# Side-chain swaps in a nanobody against a Roseivirga dienelactone hydrolase domain

The surface this nanobody covered lay mostly toward the C-terminal end of the target, a dienelactone hydrolase domain-containing protein from an unclassified Roseivirga. There, aromatic side chains from strands and a loop sat beside short helical stretches, with charged residues nearby. All structures and binding outcomes here came from computational prediction, and nothing was measured in an assay.

Target sequence: MSESTNVEYLVSLPKGYQTDGNGSAMILFLHGGDGSNTKHHPKKYAAEAGIEMDFMVVAPKCASGCNWSSFNFDALLTEVTDQFNVDKERIYVTGYSYGGYGTWSAISRHPQWFAAAVPIAGGGNTDVVCNAKNVAVWAFHGDKDSVTSYTQSKRLIEKLQTCEAKAKLETFEGADHWIWPAIYKDQRLYDWLSKQTNTQSH

Starting nanobody: QVQLAESGGGLVQPGGSLRLSCSASGGTSGVLIYGWYRQAPGKQRELVASINTWGGGYTNYADSVKGRFTISRDNVEKRVYLEMNNLKPEDTAVYYCNALRGIEDYWGQGTQVTVSS

Computed backbone of the complex, before any changes:
């Protein structure tokens, strides 16, 4: 039974999607403050780099007045996994800028959904981030970021390491805020994601 | 802004080799990917090879050039190279150096490579 949401979202199916076969790995993609779930979509950048990603991508729109920190990810993920053949052990979340904050919020509030997270140029609340200790995290941040302080990612990763989480921070030396195209154009991101599985009880 | 200048193109016989060089200047701090693209007459510009400036310098190649072409970078000299071996007539194109800094792509003027007997 699908749970109704009032959220607009886009679904991009992988080339080998099977309605009644093996479930697909899924990326939940959270856009930034520009309000666009298409402009910086990972599938767009992967294609530009010649990468054929093997992931379903779900990209909700967080319109004017929307706040990722209170977004009902549980309702969205319930609806999507009810409607599509998703491998629930391979659900991942990523986002940039404001969506990077959203990514940290999603795994802190709903860690049970996610095998891995890729927060880019974001930030969050160190008081709750250990809730995500069982989510693999690869965070990215430019150390000259003039919009979101690099210390946001540094503090969160350091906190996760105190709770023995599988977490790492990739520092882009000399880079400002806008680093996400290069990350989504890199095969190593998708290779890393594909190796992560959710071993948490659901 | 990032300025790119290519050199090393020319006429070569099939099976021959060329080394393309791209000098990068201006605000190269924050460049995250360097690349070589090519465009043959009547075709769209296509990626040939790229090298990321982070995480140990990951390289990527178009299938048509794997095993024959090698991209490399000299960060001290601010140069990006494309070593092209076992050249084929199908490799004939204008080759462009590219740099991605943030969300903006920067391009050189291009250098002609012609593989002909």
């Amino acid at each position: 039974m699908s749970e109704s949401t009032n959220v607009e979202y886009l679904v991009s199916l992988p080339k080998g999607y099977q309605t009644d076969g093996n479930g697909s790995a899924m990326i939940l993609f959270l856009h930034g403050g520009d309000g666009s779930n298409t402009k910086h979509h990972p599938k767009k950048y992967a294609a530009e780099a010649g990468i054929e990603m093997d992931f379903m991508v779900v990209a909700p729109k967080c319109a004017s007045g929307c706040n990722w920190s209170s977004f009902n990810f549980d309702a969205l993920l319930t609806e999507v996994t009810d409607q599509f053949n998703v491998d629930k052990e391979r659900i991942y979340v990523t986002g940039y800028s404001y969506g990077g904050y959203g990514t940290w919020s999603a795994i802190s509030r709903h860690p049970q959904w996610f095998a891995a997270a890729v927060p880019i140029a974001g930030g969050g609340n160190t008081d709750v981030v250990c809730n995500a200790k069982n989510v693999a995290v690869w965070a990215f941040h430019g150390d000259k970021d003039s919009v979101t302080s690099y210390t946001q990612s540094k503090r969160l990763i350091e906190k996760l390491q105190t709770c023995e989480a599988k977490a790492k921070l990739e520092t882009f030396e000399g880079a400002d805020h806008w680093i996400w195209p290069a990350i989504y154009k890199d095969q190593r991101l998708y290779d890393w994601l594909s190796k992560q599985t959710n071993t948490q009880s659901h | 802004q990032v300025q790119l200048a290519e050199s090393g193109g020319g006429l070569v016989q099939p099976g021959g080799s060329l080394r393309l060089s791209c000098s990068a200047s201006g605000g190269t701090s924050g460049v995250l990917i360097y690349g070589w693209y090519r465009q043959a007459p009547g075709k769209q510009r296509e990626l040939v090879a790229s090298i990321n400036t982070w995480g140990g310098g990951y390289t990527n190649y178009a299938d048509s050039v794997k095993g024959r072409f090698t991209i490399s970078r000299d960060n001290v000299e601010k140069r990006v190279y494309l070593e092209m071996n076992n050249l084929k007539p199908e490799d004939t194109a204008v080759y462009y150096c590219n740099a991605l800094r943030g969300i903006e792509d920067y391009w050189g003027q291009g250098t002609q490579v012609t593989v002909s007997s």

Numbering runs sequentially along each chain and follows no antibody scheme. Every swap was made in the binder, and each candidate was compared with the template, meaning the best design up to that point.

## S29R

Ser29 in CDR1 only grazed the target's Gly174. Relative to the template, S29R made an equivalent predicted binder and was not kept. The arginine did rest against Gly174, but it found no charged partner, and lying along a loop glycine probably added little.

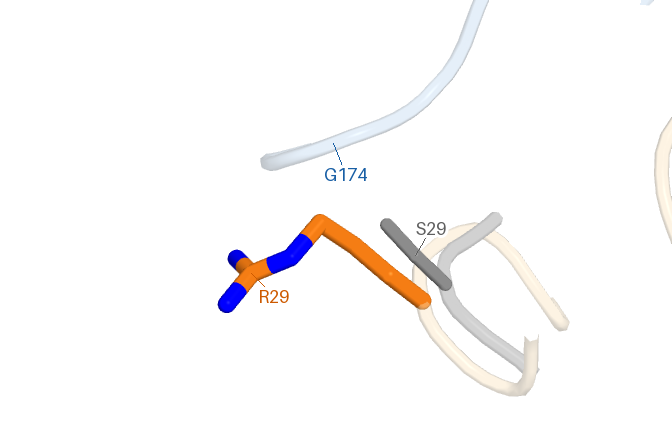
S29R beside target Gly174, with the old side chain in gray, the new one in orange and target residues in blue. In every panel, a dashed line is a polar contact in that particular model; the text counts only contacts that most of the models share.

## Y58H + I103M

Tyr58 in CDR2 lay against the target's Gln187 and Arg188, while Ile103 in CDR3 sat on its Trp178 and Pro181. Computationally, this candidate bound far less favorably than the template and was dropped. It had no reliable pose to inspect. Histidine offers a smaller, more polar ring and methionine is more flexible than isoleucine, so either could have loosened the packing.

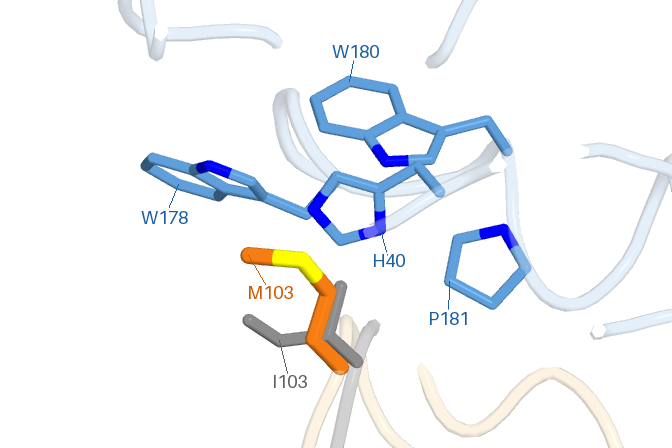
I103M with target His40, Trp178, Trp180 and Pro181.

## Y58F

This swap removed only the hydroxyl from Tyr58, the ring resting on target Gln187 and Arg188. Y58F was expected to leave binding about as it was, and the template kept tyrosine. Phenylalanine covered the same residues, suggesting that the ring made the contact and the hydroxyl was dispensable.

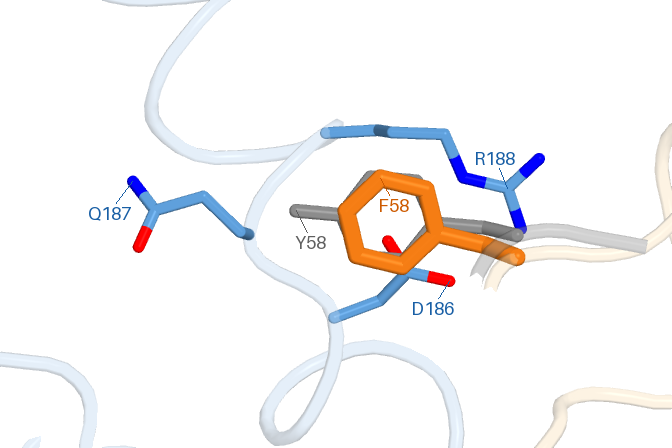
Y58F with target Asp186, Gln187 and Arg188.

## L32F + G102P

Leu32 in CDR1 nestled against the target's Phe172, Ile179 and Ala182, and Gly102 in CDR3 brushed its Trp178 and Pro181. The pair made a much poorer predicted binder than the template and was discarded. The model could not place it with confidence. Proline may have forbidden a backbone shape that glycine allowed, although this candidate could not separate that from the added bulk at 32.

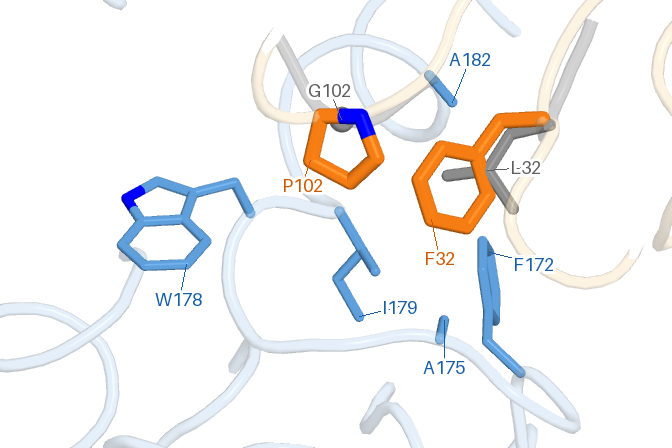
L32F + G102P with target Phe172, Ala175, Trp178, Ile179 and Ala182.

## N52R + I103T

Asn52 in CDR2 hydrogen-bonded to the target's Asp186, and Ile103 covered its Trp178 and Pro181. In the computation, this candidate bound much less favorably, so the template stood. No dependable pose emerged. Arginine complements aspartate in charge but may have been too long for a spot that asparagine already reached, while threonine offered less nonpolar surface at 103.

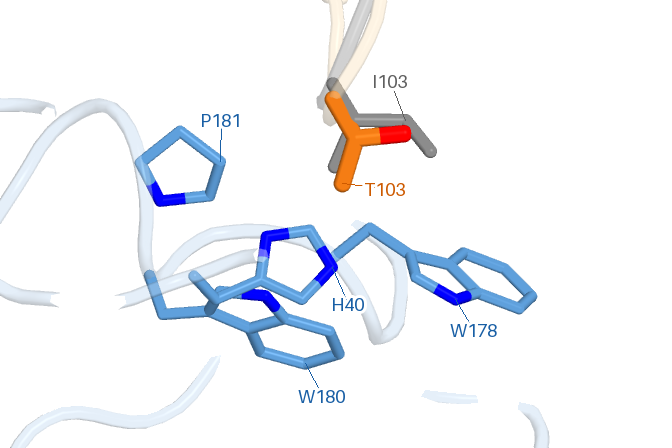
I103T with target His40, Trp178, Trp180 and Pro181.

## I103P

Here Ile103, the contact with target Trp178 and Pro181, was changed alone. I103P was expected to weaken binding and was not adopted. The pose became uncertain. Proline reaches less far and restricts the backbone, so it plausibly could not present the same hydrophobic surface to the target's rings.

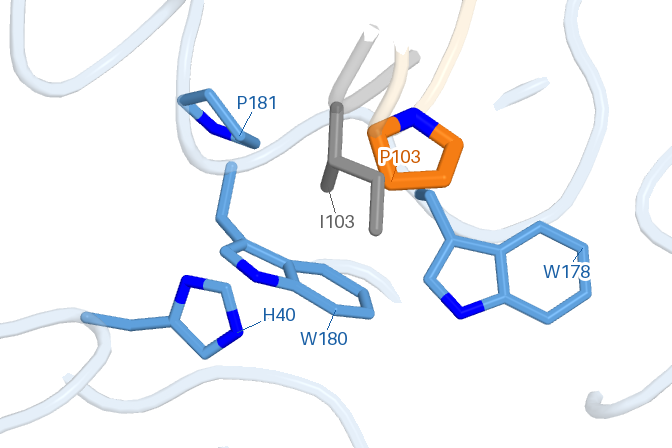
I103P with target His40, Trp178, Trp180 and Pro181.

## G30T + E104R

Gly30 in CDR1 lightly touched the target's Gly174 and Ala175, whereas Glu104 in CDR3 had no consistent contact. Relative to the template, G30T + E104R made a far better predicted binder, and it became the new template.

Thr30 only skimmed Gly174 and Arg104 had no steady partner, although the binder's Trp54 gained packing against target Trp138. These contacts hardly explained so large a gain. Threonine may have steadied CDR1, or the charge reversal may have suited the target's acidic residues at a distance, but neither swap was tested alone.

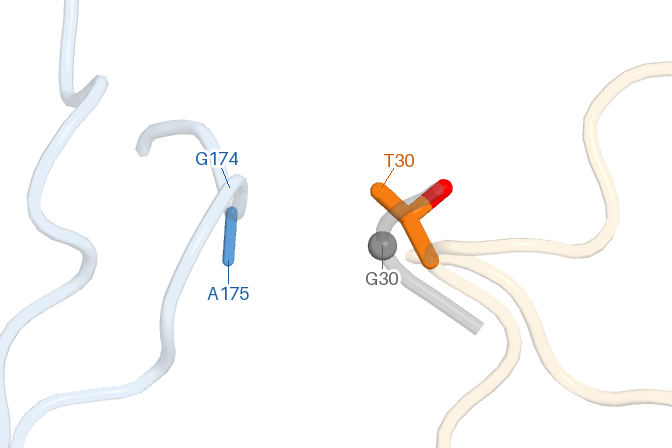
G30T with target Gly174 and Ala175.

## I33L + I103P

Ile33 in CDR1 leaned on the target's Ala182 and Lys185. In the new template, Ile103 reached target His40 as well as Trp178 and Pro181. Computationally, this candidate bound far less favorably and was set aside. It gave no trustworthy pose. Proline at 103 had already hurt the prediction on its own, and leucine's different branching at 33 may have added to the damage.

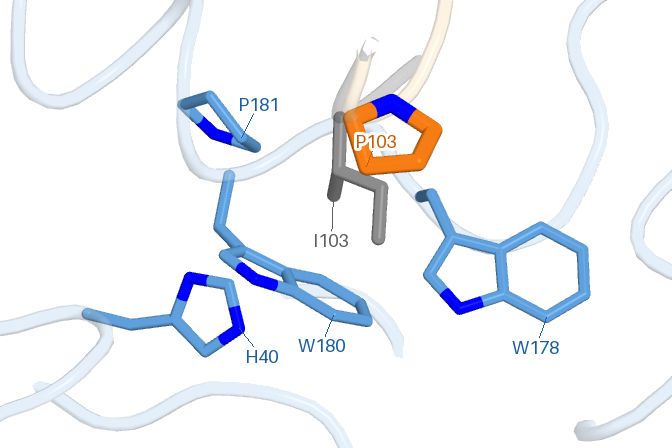
I103P with target His40, Trp178, Trp180 and Pro181.

## L32F + G56S

Leu32 still contacted the target's Phe172, Ile179 and Ala182, and Gly56 in CDR2 just brushed its Arg188. L32F + G56S was expected to improve binding, and both swaps entered the template.

Phe32 lay against Phe172 and Ala175, giving up Ile179 and Ala182, while Ser56 remained at the fringe of Arg188. The binder's Trp54 gained a hydrogen bond to target Asp186, and its Gly55 lost a backbone bond to Arg188. Aromatic packing on Phe172 was a plausible benefit, though the credit belonged to the pair. Since phenylalanine fitted here, G102P became the likelier culprit in the earlier pairing.

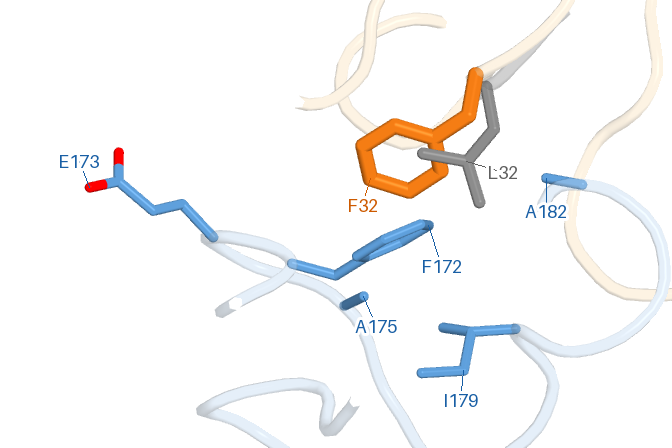
L32F with target Phe172, Glu173, Ala175, Ile179 and Ala182.

## W54F + I103P

Trp54 in CDR2 packed among the target's Trp138, Phe140, Glu170, Phe172, Asp186 and Arg188. It also hydrogen-bonded to Asp186 and the Ala182 backbone, and through its own backbone to Arg188. Ile103 sat on target His40, Trp178 and Pro181.

Relative to the template, the pair made a far poorer predicted binder and was rejected. The complex could not be modelled confidently. Phenylalanine lacks tryptophan's breadth and ring NH, which probably mattered, but the proline clouded its share of the loss.

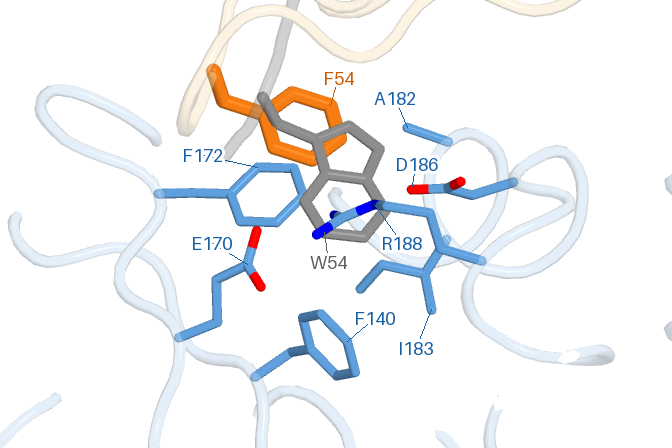
W54F with target Phe140, Glu170, Phe172, Ala182, Ile183, Asp186 and Arg188.

## L100T

Leu100 in CDR3 rested on the target's Pro181, Ala182 and Lys185. Computationally, the L100T binder bound less favorably than the template, so leucine stayed.

Thr100 traded that packing for a hydrogen bond to Lys185. The binder's Tyr37 also gained a bond to the backbone of target Glu48, but its Asp105 came close to that same acidic residue. The new bonds apparently did not repay the lost hydrophobic cover and the possible repulsion.

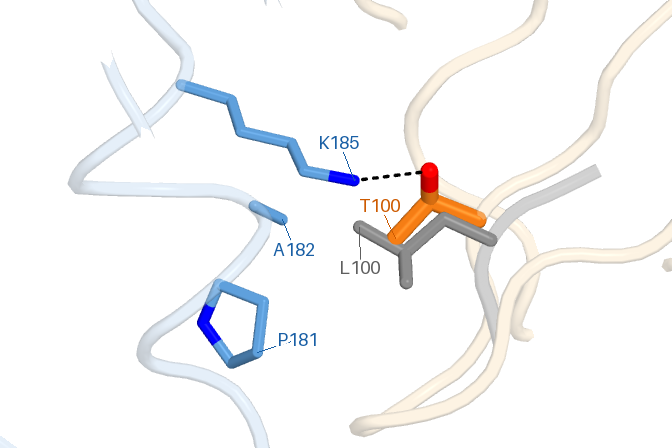
L100T with target Pro181, Ala182 and Lys185.

## G57S + I103P

Gly57 in CDR2 hydrogen-bonded through its backbone to the target's Arg188, and Ile103 spanned its His40, Trp178 and Pro181. G57S + I103P was expected to weaken binding and was not carried forward.

Ser57 had no lasting contact and Pro103 retained only Trp178, although the binder's Tyr37 bonded to the target's Glu48 backbone. The shrunken CDR3 contact fitted the earlier proline results, leaving the serine's effect unclear.

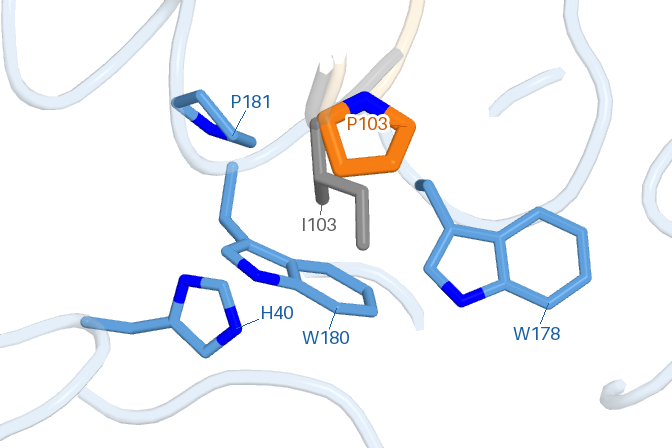
I103P with target His40, Trp178, Trp180 and Pro181.

## G55K + G57L

Gly55 in CDR2 skimmed the target's Glu170 and Arg188, while Gly57 supplied its backbone bond to Arg188. Together the swaps made a poorer predicted binder, and the template was unchanged.

Lys55 packed against Glu170 and formed a salt bridge with it. Leu57 hardly reached Arg188, and the binder's Ser56 took over the backbone bond. However, the binder's Trp54 lost both its packing and its backbone bond with Arg188. The bulkier loop seemed to have unsettled the tryptophan, at a cost the salt bridge could not cover.

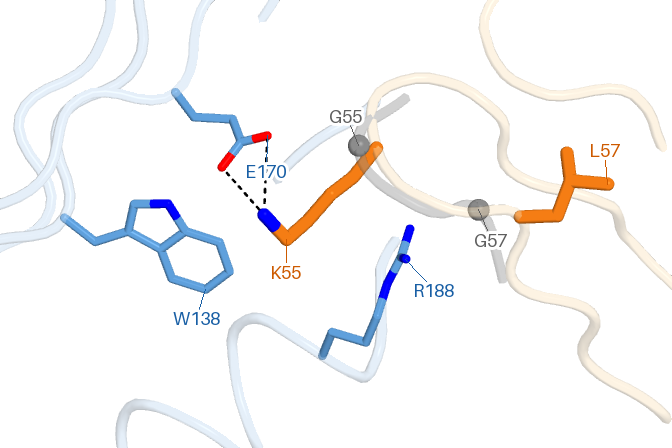
G55K + G57L with target Trp138, Glu170 and Arg188.

## W54F + L100E

Trp54 occupied the site lined by target Trp138, Phe140 and Phe172 and bonded to Asp186, while Leu100 covered target Pro181, Ala182 and Lys185. Computationally, this candidate bound far less favorably and was abandoned. No convincing pose was found. Glutamate might have paired with Lys185, but it also put a charge over nonpolar surface. Either that or the smaller ring at 54 could have accounted for the loss.

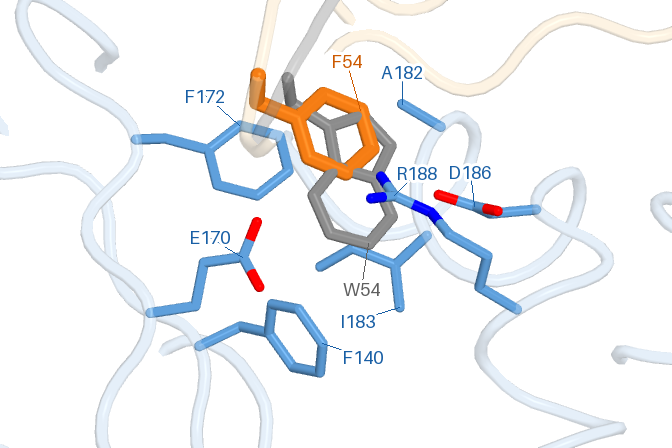
W54F with target Phe140, Glu170, Phe172, Ala182, Ile183, Asp186 and Arg188.

## G57D

This time Gly57, with its backbone bond to target Arg188, was replaced alone. G57D was expected to improve binding and joined the template.

Asp57 made no steady contact, and the backbone bond to Arg188 passed to the binder's Ser56. That handover had also occurred with G55K + G57L, so it was hardly a full explanation. A negative charge near Arg188, which neither serine nor leucine supplied, may have helped, though no salt bridge appeared.

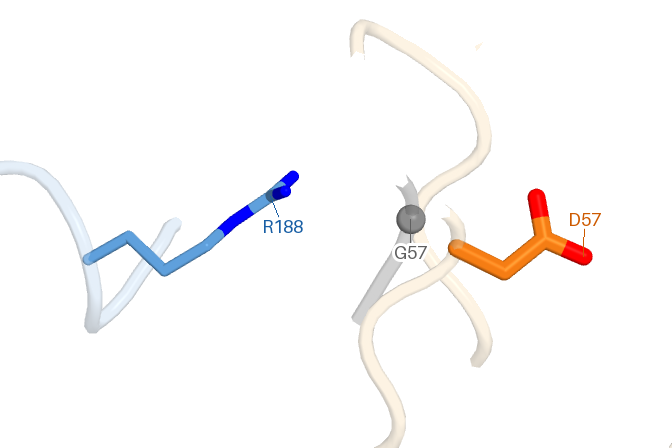
G57D beside target Arg188.

## F32L + G55I

Phe32 lay on the target's Phe172 and Ala175, and Gly55 now grazed only its Glu170. Relative to the template, F32L + G55I made a much poorer predicted binder and was not kept.

Leu32 returned to Phe172, Ile179 and Ala182, and Ile55 packed against target Trp138 and Glu170. Meanwhile the binder's Trp54 lost its packing on Trp138 and Arg188 and its bond to the Ala182 backbone. As with lysine, a large residue at 55 appeared to crowd the tryptophan, although reverting position 32 may also have contributed.

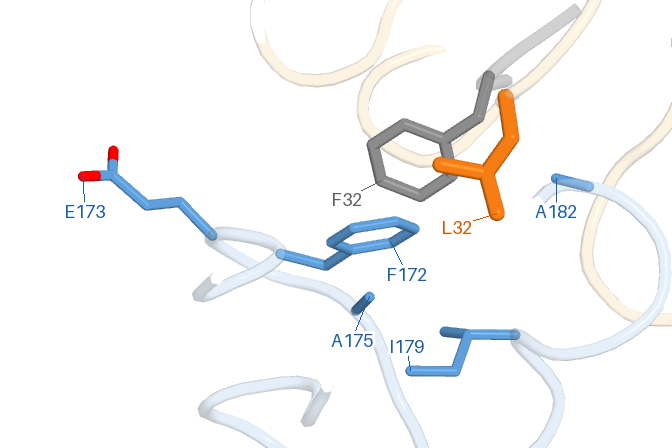
F32L with target Phe172, Glu173, Ala175, Ile179 and Ala182.

## What this target wanted from a binder

The best design carried G30T + L32F + G56S + G57D + E104R. It had a confidently modelled interface and was predicted to bind far better than the starting nanobody.

Final nanobody: QVQLAESGGGLVQPGGSLRLSCSASGGTSTVFIYGWYRQAPGKQRELVASINTWGSDYTNYADSVKGRFTISRDNVEKRVYLEMNNLKPEDTAVYYCNALRGIRDYWGQGTQVTVSS

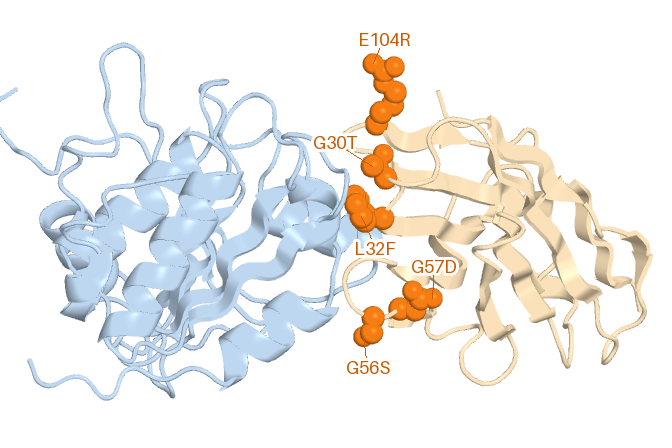
The final complex, with the target in pale blue, the binder in pale orange and side chains that differ from the start as orange spheres.

The predictions favored an interface centered on the binder's Trp54, whose broad ring packed against target Trp138, Phe140 and Phe172 and which hydrogen-bonded to Asp186. Around it, Asn52 also bonded to Asp186, the Ser56 backbone held Arg188, and either tyrosine or phenylalanine at 58 covered Gln187 and Arg188. Aspartate was preferred to glycine at 57.

Hydrophobic side chains suited the rest of the patch: Phe32 on target Phe172, Ile33 on Ala182 and Lys185, Leu100 on Pro181 and Ala182, and Ile103 on Trp178 and Pro181. The binder's framework residues Leu47 and Asn60 met target Ala49 but were never varied. Thr30 and Arg104 were favored as a pair, for reasons the contacts left open.

The clearest things to avoid, according to the predictions, were proline at 103 and a polar residue in place of Leu100. Paired swaps also argued against proline at 102, a smaller ring at 54 and bulk at 55, where new contacts came at the apparent expense of Trp54.